Q: What chemical problem does this site pose for a binder?

A: The site is a mostly helical stretch near the start of an AraC family transcriptional regulator from Escherichia. It mixes greasy and aromatic side chains with lysines and uncharged polar groups. A binder has to cover the greasy parts while finding partners for any polar groups it takes away from water. Every structure and outcome here is computed, with no laboratory measurement behind it.

Q: These are the sequences, with a 66-residue minibinder as the starting point.

Target: MTKTQAKLLIYKANKFMQKLDGIDSFSITLLYDNSSLMRKEFHQTHNIDCLNDRLFLPHPVNINLLISQIVTLSGTAECFRCWLIYEGKVKIVINGNNFTSFAQSIFREQGTYDLTLFFDITRRVIVVCDNEYDIDIYTTTY

Starting binder: NIPLLRLYDKGGNVYPFYIHSGRILRETEDTVLLYAEIADTEEDAKNGEDYAPITVEVPKSSLENL

Predicted complex (target, then binder):
Amino acid sequence: MTKTQAKLLIYKANKFMQKLDGIDSFSITLLYDNSSLMRKEFHQTHNIDCLNDRLFLPHPVNINLLISQIVTLSGTAECFRCWLIYEGKVKIVINGNNFTSFAQSIFREQGTYDLTLFFDITRRVIVVCDNEYDIDIYTTTY
Amino acid sequence: NIPLLRLYDKGGNVYPFYIHSGRILRETEDTVLLYAEIADTEEDAKNGEDYAPITVEVPKSSLENL
Repeated sequence: MTKTQAKLLIYKANKFMQKLDGIDSFSITLLYDNSSLMRKEFHQTHNIDCLNDRLFLPHPVNINLLISQIVTLSGTAECFRCWLIYEGKVKIVINGNNFTSFAQSIFREQGTYDLTLFFDITRRVIVVCDNEYDIDIYTTTY
Repeated sequence: NIPLLRLYDKGGNVYPFYIHSGRILRETEDTVLLYAEIADTEEDAKNGEDYAPITVEVPKSSLENL
């Protein structure tokens, strides 16, 4: 990743995060060379064969129920800390005061329910897959 | 002077880029829709090195030395 690409990606990540609700602060870290451990954990969360704890919700989705399931599976409180990977190259660590508002806003800004969140305090990852007829929710411990 | 593009976020951070090449795709009274190949430094823009493409709608004030 070049310096220009990195600076542009930081701009895009900041713009995205600044549209969201329920956040106290966030930090952005570029992922130049993923460690084999970090890469392995990331691949596990995106490999269907590794995600055996499956829950699904049919469309049209009840967003409050979806968020309730994410809260239950992650063990997060409304005051929360999590991280995500933005465009496969940027780690964004998020501290917030209202997880429900945060989740509602991220689904609003994305236009889909696709989402992967990592909760280091509980060591849980939640993967939400927005499919044609339903939403799949996968969880695992890392 | 090499053309400059200044991008702003809502936090007031400024992201300056130098334009290697560009084209105005659409213009309104206050804004332009710009396609550009931008670089982090003036030298890279001059040499056509380390640039990235962007399509962005910006206020006309975001552009300098066009």

How do the two meet?

A: The binder sets its strands and loops against the target's helix. Each new design is compared with the current lead, initially this starting binder, and its mutations carry forward only if it does better.

Q: What is your best estimate of how mutating the binder's aspartate 9 to asparagine affects binding?

A: It weakens it greatly, by this estimate. Asp9, in the first strand, lies against target Lys15 and Gln18 and hydrogen bonds to the latter. Asn9 keeps only a contact with Gln18, and binder Ile54 settling against target Leu8 does not compensate. The side chains are similar in shape, so the carboxylate itself probably matters.

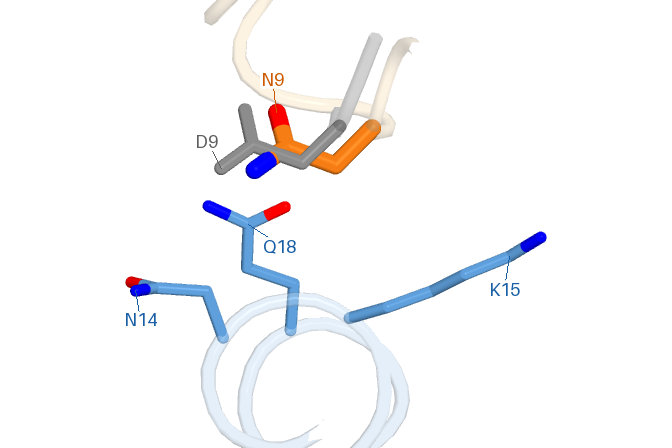
Aspartate 9 to asparagine near target Asn14, Lys15 and Gln18, with the old side chain gray, the new one orange and target residues blue. These views use one predicted model apiece and draw its polar contacts as dashes; only those that persist from model to model count as bonds in the text.

Q: How is binding affected by leucine 7 to tryptophan?

A: Very negatively, in the prediction. Leu7, also in the first strand, rests against the target's Tyr11. With tryptophan, no reliable bound arrangement emerges. The double ring may be too bulky for the space.

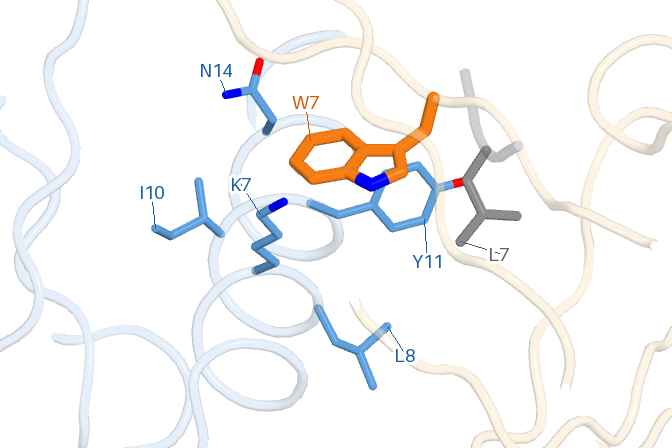
Leucine 7 to tryptophan, with target Lys7, Leu8, Ile10, Tyr11 and Asn14.

Q: Is leucine 7 to serine, together with aspartate 50 to tyrosine, worth pursuing?

A: No, it is predicted to bind far worse, and its placement on the target is uncertain. Serine removes the greasy side chain that meets target Tyr11. Tyrosine replaces a loop aspartate that hydrogen bonds to target Thr2 and, through the backbone, to Thr4. Either mutation could be responsible.

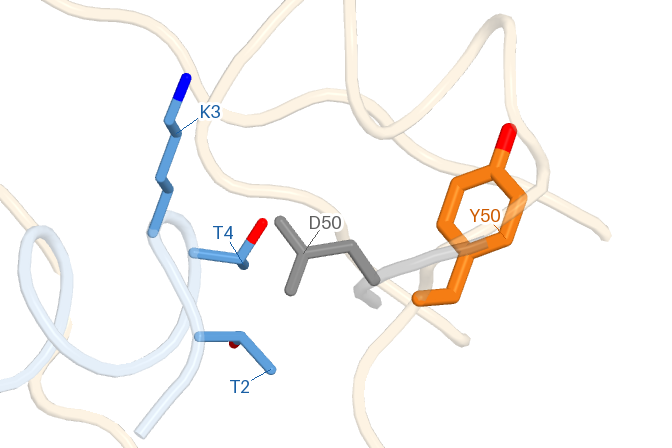
Aspartate 50 to tyrosine, laid onto the earlier design's pose, near target Thr2, Lys3 and Thr4.

Q: Does phenylalanine 17 to serine enhance affinity over the current lead?

A: No, predicted affinity is sharply diminished. Phe17, in the second strand, spreads its ring over target Thr4, Lys7 and Leu8. The serine design has no dependable docking position, plausibly because a small polar group cannot cover that patch.

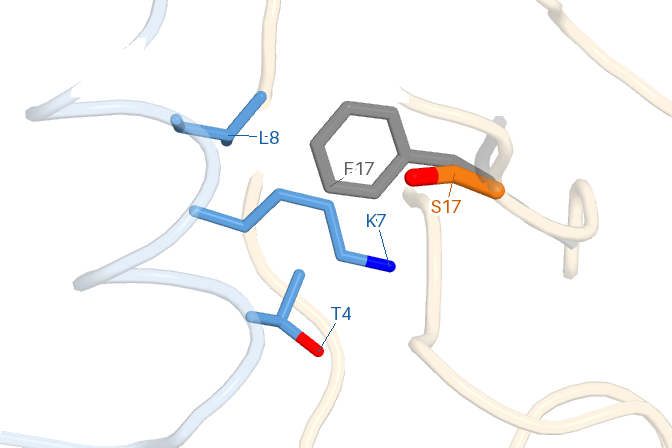
Phenylalanine 17 to serine, with target Thr4, Lys7 and Leu8.

Q: With phenylalanine 17 to isoleucine, would the binder hold on more firmly?

A: No, much less firmly, as modelled, and again without a trustworthy complex. Isoleucine is hydrophobic, but shorter and branched near the backbone. This suggests that the patch calls for the ring's reach and flat shape as well as its greasiness.

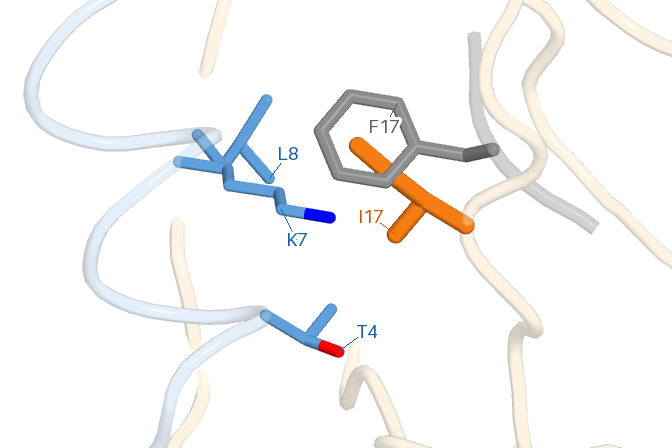
Phenylalanine 17 to isoleucine, with target Thr4, Lys7 and Leu8.

Q: What do you estimate for aspartate 9 to glutamine plus asparagine 13 to tyrosine?

A: Much weaker binding, by this estimate, with no clear bound position. Gln9 lengthens and neutralizes a side chain that bonds to target Gln18, while Tyr13 adds bulk where the second strand only grazes that residue. The loss fits the asparagine result at position 9, but the tyrosine may contribute too.

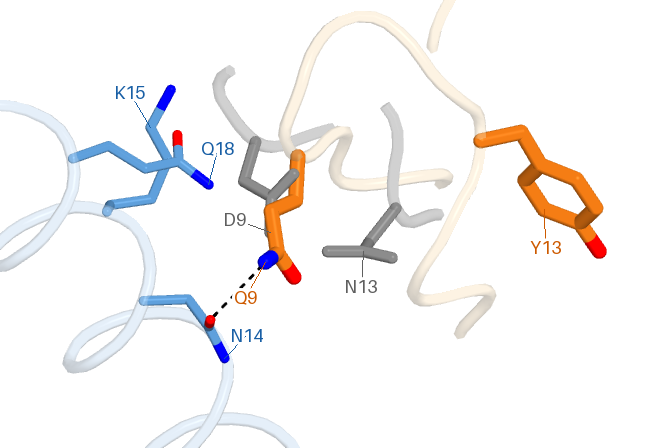
Aspartate 9 to glutamine and asparagine 13 to tyrosine, near target Asn14, Lys15 and Gln18.

Q: What does alanine 52 to phenylalanine do to binding?

A: It is predicted to harm it badly. Ala52, in the fourth strand, just brushes target Thr4, Gln5 and Leu8. The phenylalanine design cannot be placed with confidence, perhaps because the gap is too narrow for a ring.

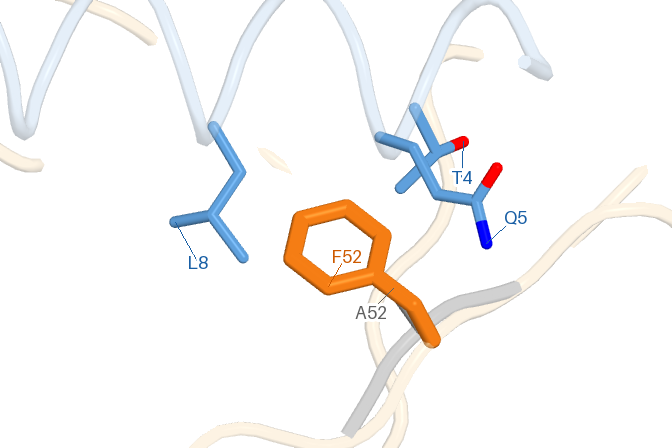
Alanine 52 to phenylalanine, laid onto the earlier design's pose, near target Thr4, Gln5 and Leu8.

Q: Is leucine 7 to valine with aspartate 50 to arginine worth taking further?

A: No, it is expected to bind worse. Val7 still meets target Tyr11, and binder Ile54 gains contact with target Leu8. Arg50 stays against target Thr2 and keeps the backbone hydrogen bond to Thr4, but loses the bond to Thr2. That loss, the positive charge near target lysines or the smaller valine could each cost something. The starting binder remains the current lead.

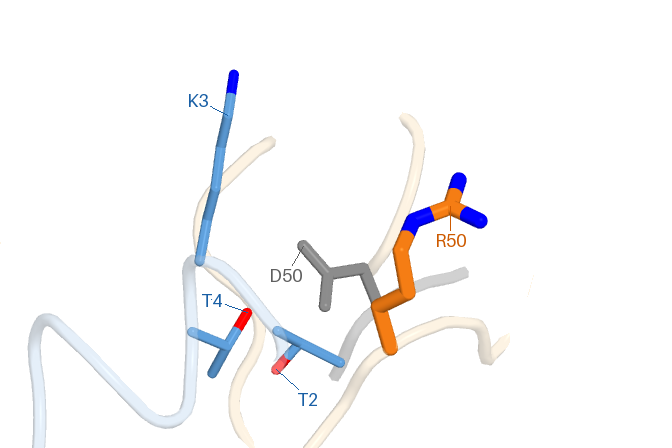
Aspartate 50 to arginine, with target Thr2, Lys3 and Thr4.

Q: Does isoleucine 54 to valine, combined with valine 56 to glutamate, raise affinity?

A: Yes, predicted affinity is enhanced, and this design becomes the current lead. Both positions are in the fourth strand. Val54 sits against target Leu8, which isoleucine hardly reaches. Val56 has no lasting target contact, whereas Glu56 lies against target Tyr11, hydrogen bonds to it and forms a salt bridge with Lys15. Binder Asp9 loses its contact with that lysine. The strand's fuller engagement probably explains the gain, though the credit cannot be divided between the mutations.

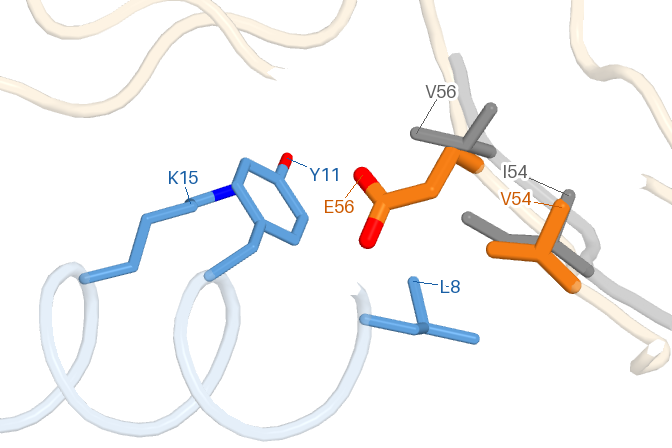
Isoleucine 54 to valine and valine 56 to glutamate, with target Leu8, Tyr11 and Lys15.

Q: Would tyrosine 15 to arginine give a firmer hold?

A: No, a far looser one is predicted, with no credible docked arrangement. Tyr15, in the second strand, covers target Ile10 and Tyr11 and hydrogen bonds to Asn14. Arginine can also donate hydrogen bonds, but it probably fits that greasy surface poorly and brings positive charge toward target Lys7.

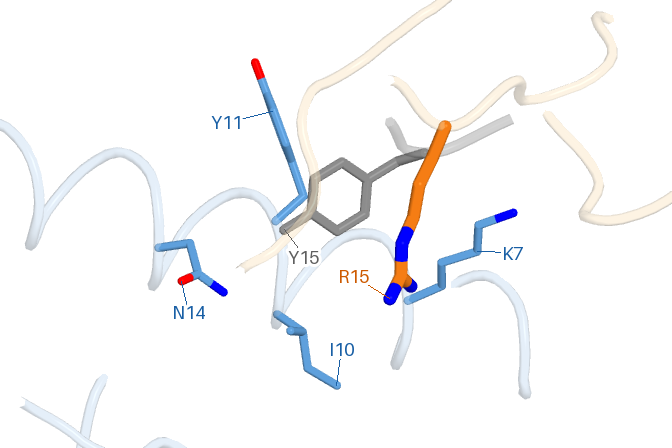
Tyrosine 15 to arginine, with target Lys7, Ile10, Tyr11 and Asn14.

Q: Would you estimate that aspartate 9 to glycine strengthens, weakens or preserves binding?

A: It weakens it severely, by this estimate. In the current lead, Asp9 touches target Asn14 and Gln18. Gly9 offers only a backbone hydrogen bond to Gln18, while binder Lys10 loses its own backbone bond there and picks up target Phe26. Removing the aspartate seems to let the neighboring loop shift.

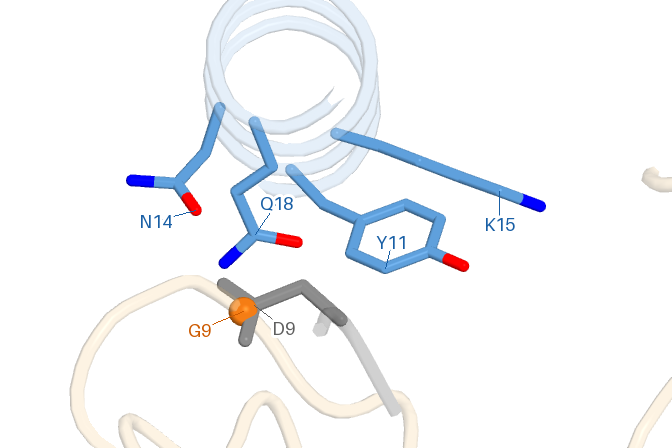
Aspartate 9 to glycine, with target Tyr11, Asn14, Lys15 and Gln18.

Q: How does binding respond to lysine 10 to leucine?

A: Positively, according to the prediction, so Leu10 joins Val54 and Glu56 in the current lead. This loop residue keeps its backbone hydrogen bond and contact with target Gln18, and now also rests against Lys19. Binder Asp9 regains target Lys15. Leucine likely helps by removing a positive charge near those lysines and covering the hydrocarbon part of Lys19.

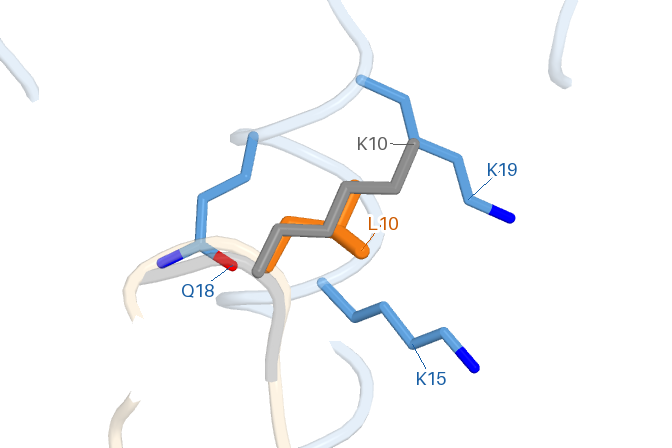
Lysine 10 to leucine, with target Lys15, Gln18 and Lys19.

Q: Is there reason to pursue leucine 7 to histidine with tyrosine 15 to serine?

A: No, modelled binding is much worse, and the complex is left unresolved. Both original residues touch target Tyr11, and Tyr15 also reaches target Lys7, Ile10 and Asn14. The more polar replacements presumably strip away hydrophobic cover, though their separate effects are unknown.

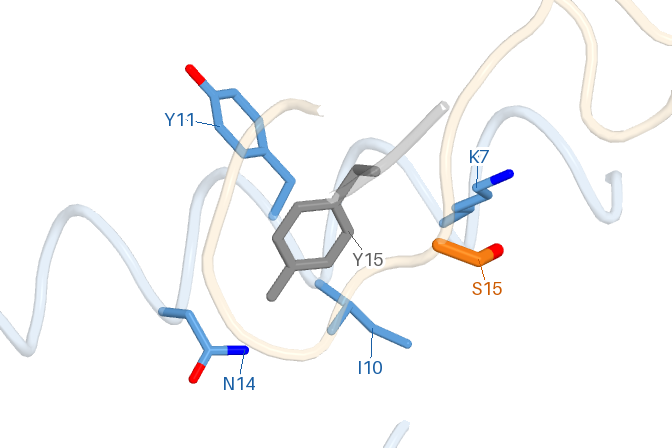
Tyrosine 15 to serine, laid onto the earlier design's pose, near target Lys7, Ile10, Tyr11 and Asn14.

Q: Does alanine 39 to tyrosine improve on the current lead's affinity?

A: No, computed affinity falls steeply. Ala39, in the third strand, only skims target Thr4, and the tyrosine design finds no convincing way to dock. The large ring may crowd the target or disturb the binder's own fold.

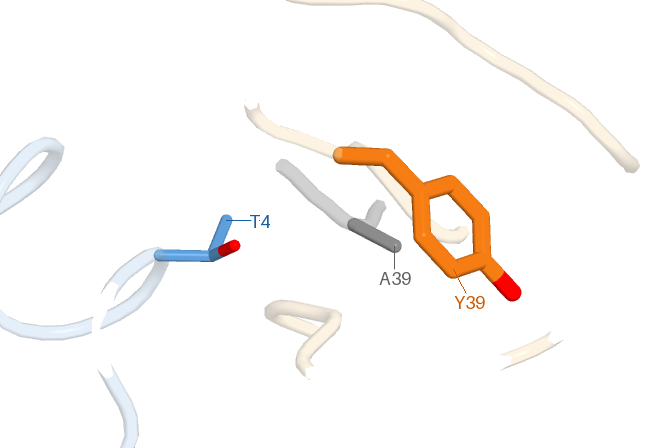
Alanine 39 to tyrosine, beside target Thr4.

Q: Would the binder grip more firmly with phenylalanine 17 to alanine and aspartate 50 to glutamate?

A: No, less firmly, in the model. Ala17 gives up the ring's contacts with target Thr4, Lys7 and Leu8. Glu50 keeps the backbone bond to Thr4 but lets go of Thr2, and binder Asp9 loses target Lys15. Binder Ile38 and Ala52 meanwhile close in on target Thr4, with Ala52 also meeting Gln5. That adjustment might soften the loss, but it is unclear why this pair suffers less than serine or isoleucine alone at position 17.

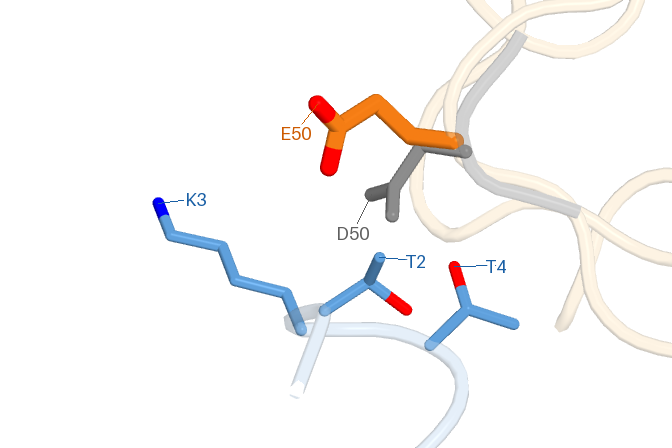
Aspartate 50 to glutamate, with target Thr2, Lys3 and Thr4.

Q: What is your estimate for glutamate 56 to phenylalanine?

A: It roughly preserves binding, by this estimate, so Glu56 stays. The hydrogen bond to target Tyr11 and the salt bridge to Lys15 disappear, but the ring lies against target Leu8 and Tyr11. Binder Leu10 also gains target Lys15, and binder Asp40 leans on target Lys3 and Lys7. The added packing apparently offsets the lost polar bonds.

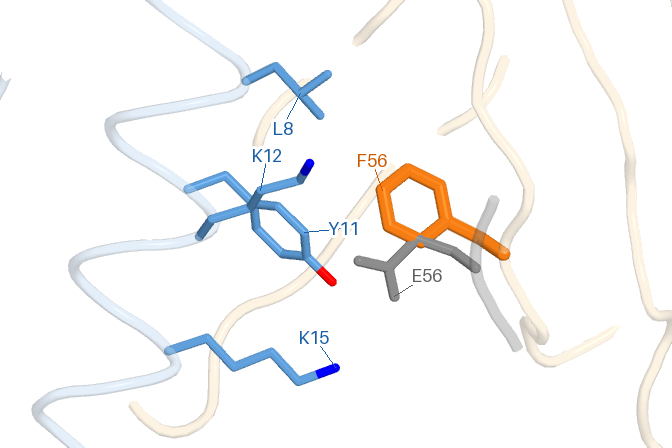
Glutamate 56 to phenylalanine, with target Leu8, Tyr11, Lys12 and Lys15.

Q: How is binding affected by aspartate 40 to serine?

A: Hardly at all, in the prediction, and the current lead keeps Asp40. This loop position loses its salt bridge to target Lys7 but retains the backbone hydrogen bond to Thr4. Serine adds a side-chain bond to Thr4 and a contact with target Lys3, which looks like an even trade.

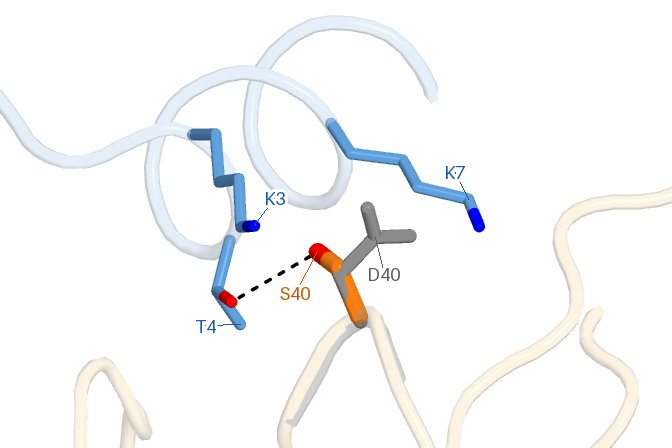
Aspartate 40 to serine, with target Lys3, Thr4 and Lys7.

Q: Is leucine 7 to phenylalanine with aspartate 9 to glycine worth pursuing?

A: No, it is predicted to bind far worse, with no well-defined complex. Leu7's fit against target Tyr11 is altered, and Asp9's side-chain contacts with target Asn14, Lys15 and Gln18 are removed. Glycine alone is very damaging in an earlier design, so this says little about phenylalanine.

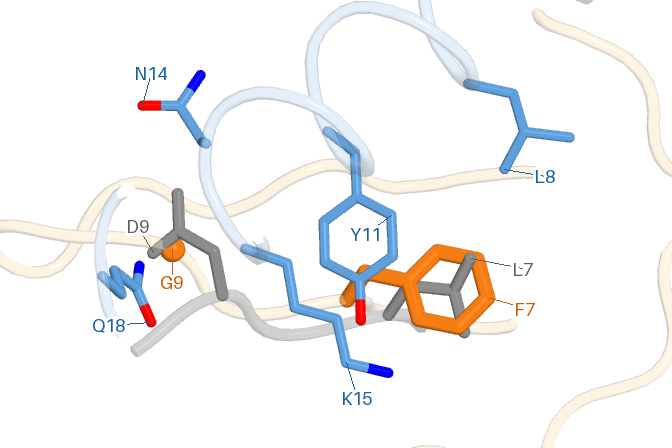
Leucine 7 to phenylalanine and aspartate 9 to glycine, with target Leu8, Tyr11, Asn14, Lys15 and Gln18.

Q: Which design comes out best overall?

A: The one carrying lysine 10 to leucine, isoleucine 54 to valine and valine 56 to glutamate. It is predicted to bind far better than the starting binder, with a confidently modelled interface.

Its sequence is: NIPLLRLYDLGGNVYPFYIHSGRILRETEDTVLLYAEIADTEEDAKNGEDYAPVTEEVPKSSLENL

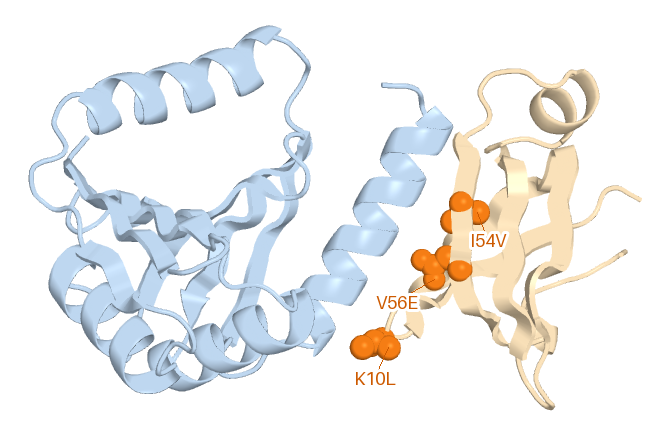
The whole final complex, with the target pale blue, the binder pale orange and the side chains that differ from the start as orange spheres.

Q: What does this target want from a binder?

A: The predictions favor well-fitted cover along the helix: the binder's Phe17 ring over target Thr4, Lys7 and Leu8, its Tyr15 over target Ile10 and Tyr11 with a hydrogen bond to Asn14, and its medium-sized Leu7 against target Tyr11. They favor aspartate at binder position 9, facing target Lys15 and Gln18, and leucine over lysine at position 10, beside target Lys19.

On the fourth strand, they favor Val54 against target Leu8 together with a side chain at 56 that reaches target Tyr11, where glutamate and phenylalanine do about equally well. The binder's loops hold target Thr4 through backbone hydrogen bonds. Position 40 accepts aspartate or serine, while Asp50 is the cautious choice, since its replacements appear only alongside other mutations.

The predictions argue against replacing binder Asp9, Tyr15 or Phe17, putting tryptophan at position 7, or swapping the alanines at 39 and 52 for aromatic rings. A light contact with this target does not necessarily mean there is room to fill.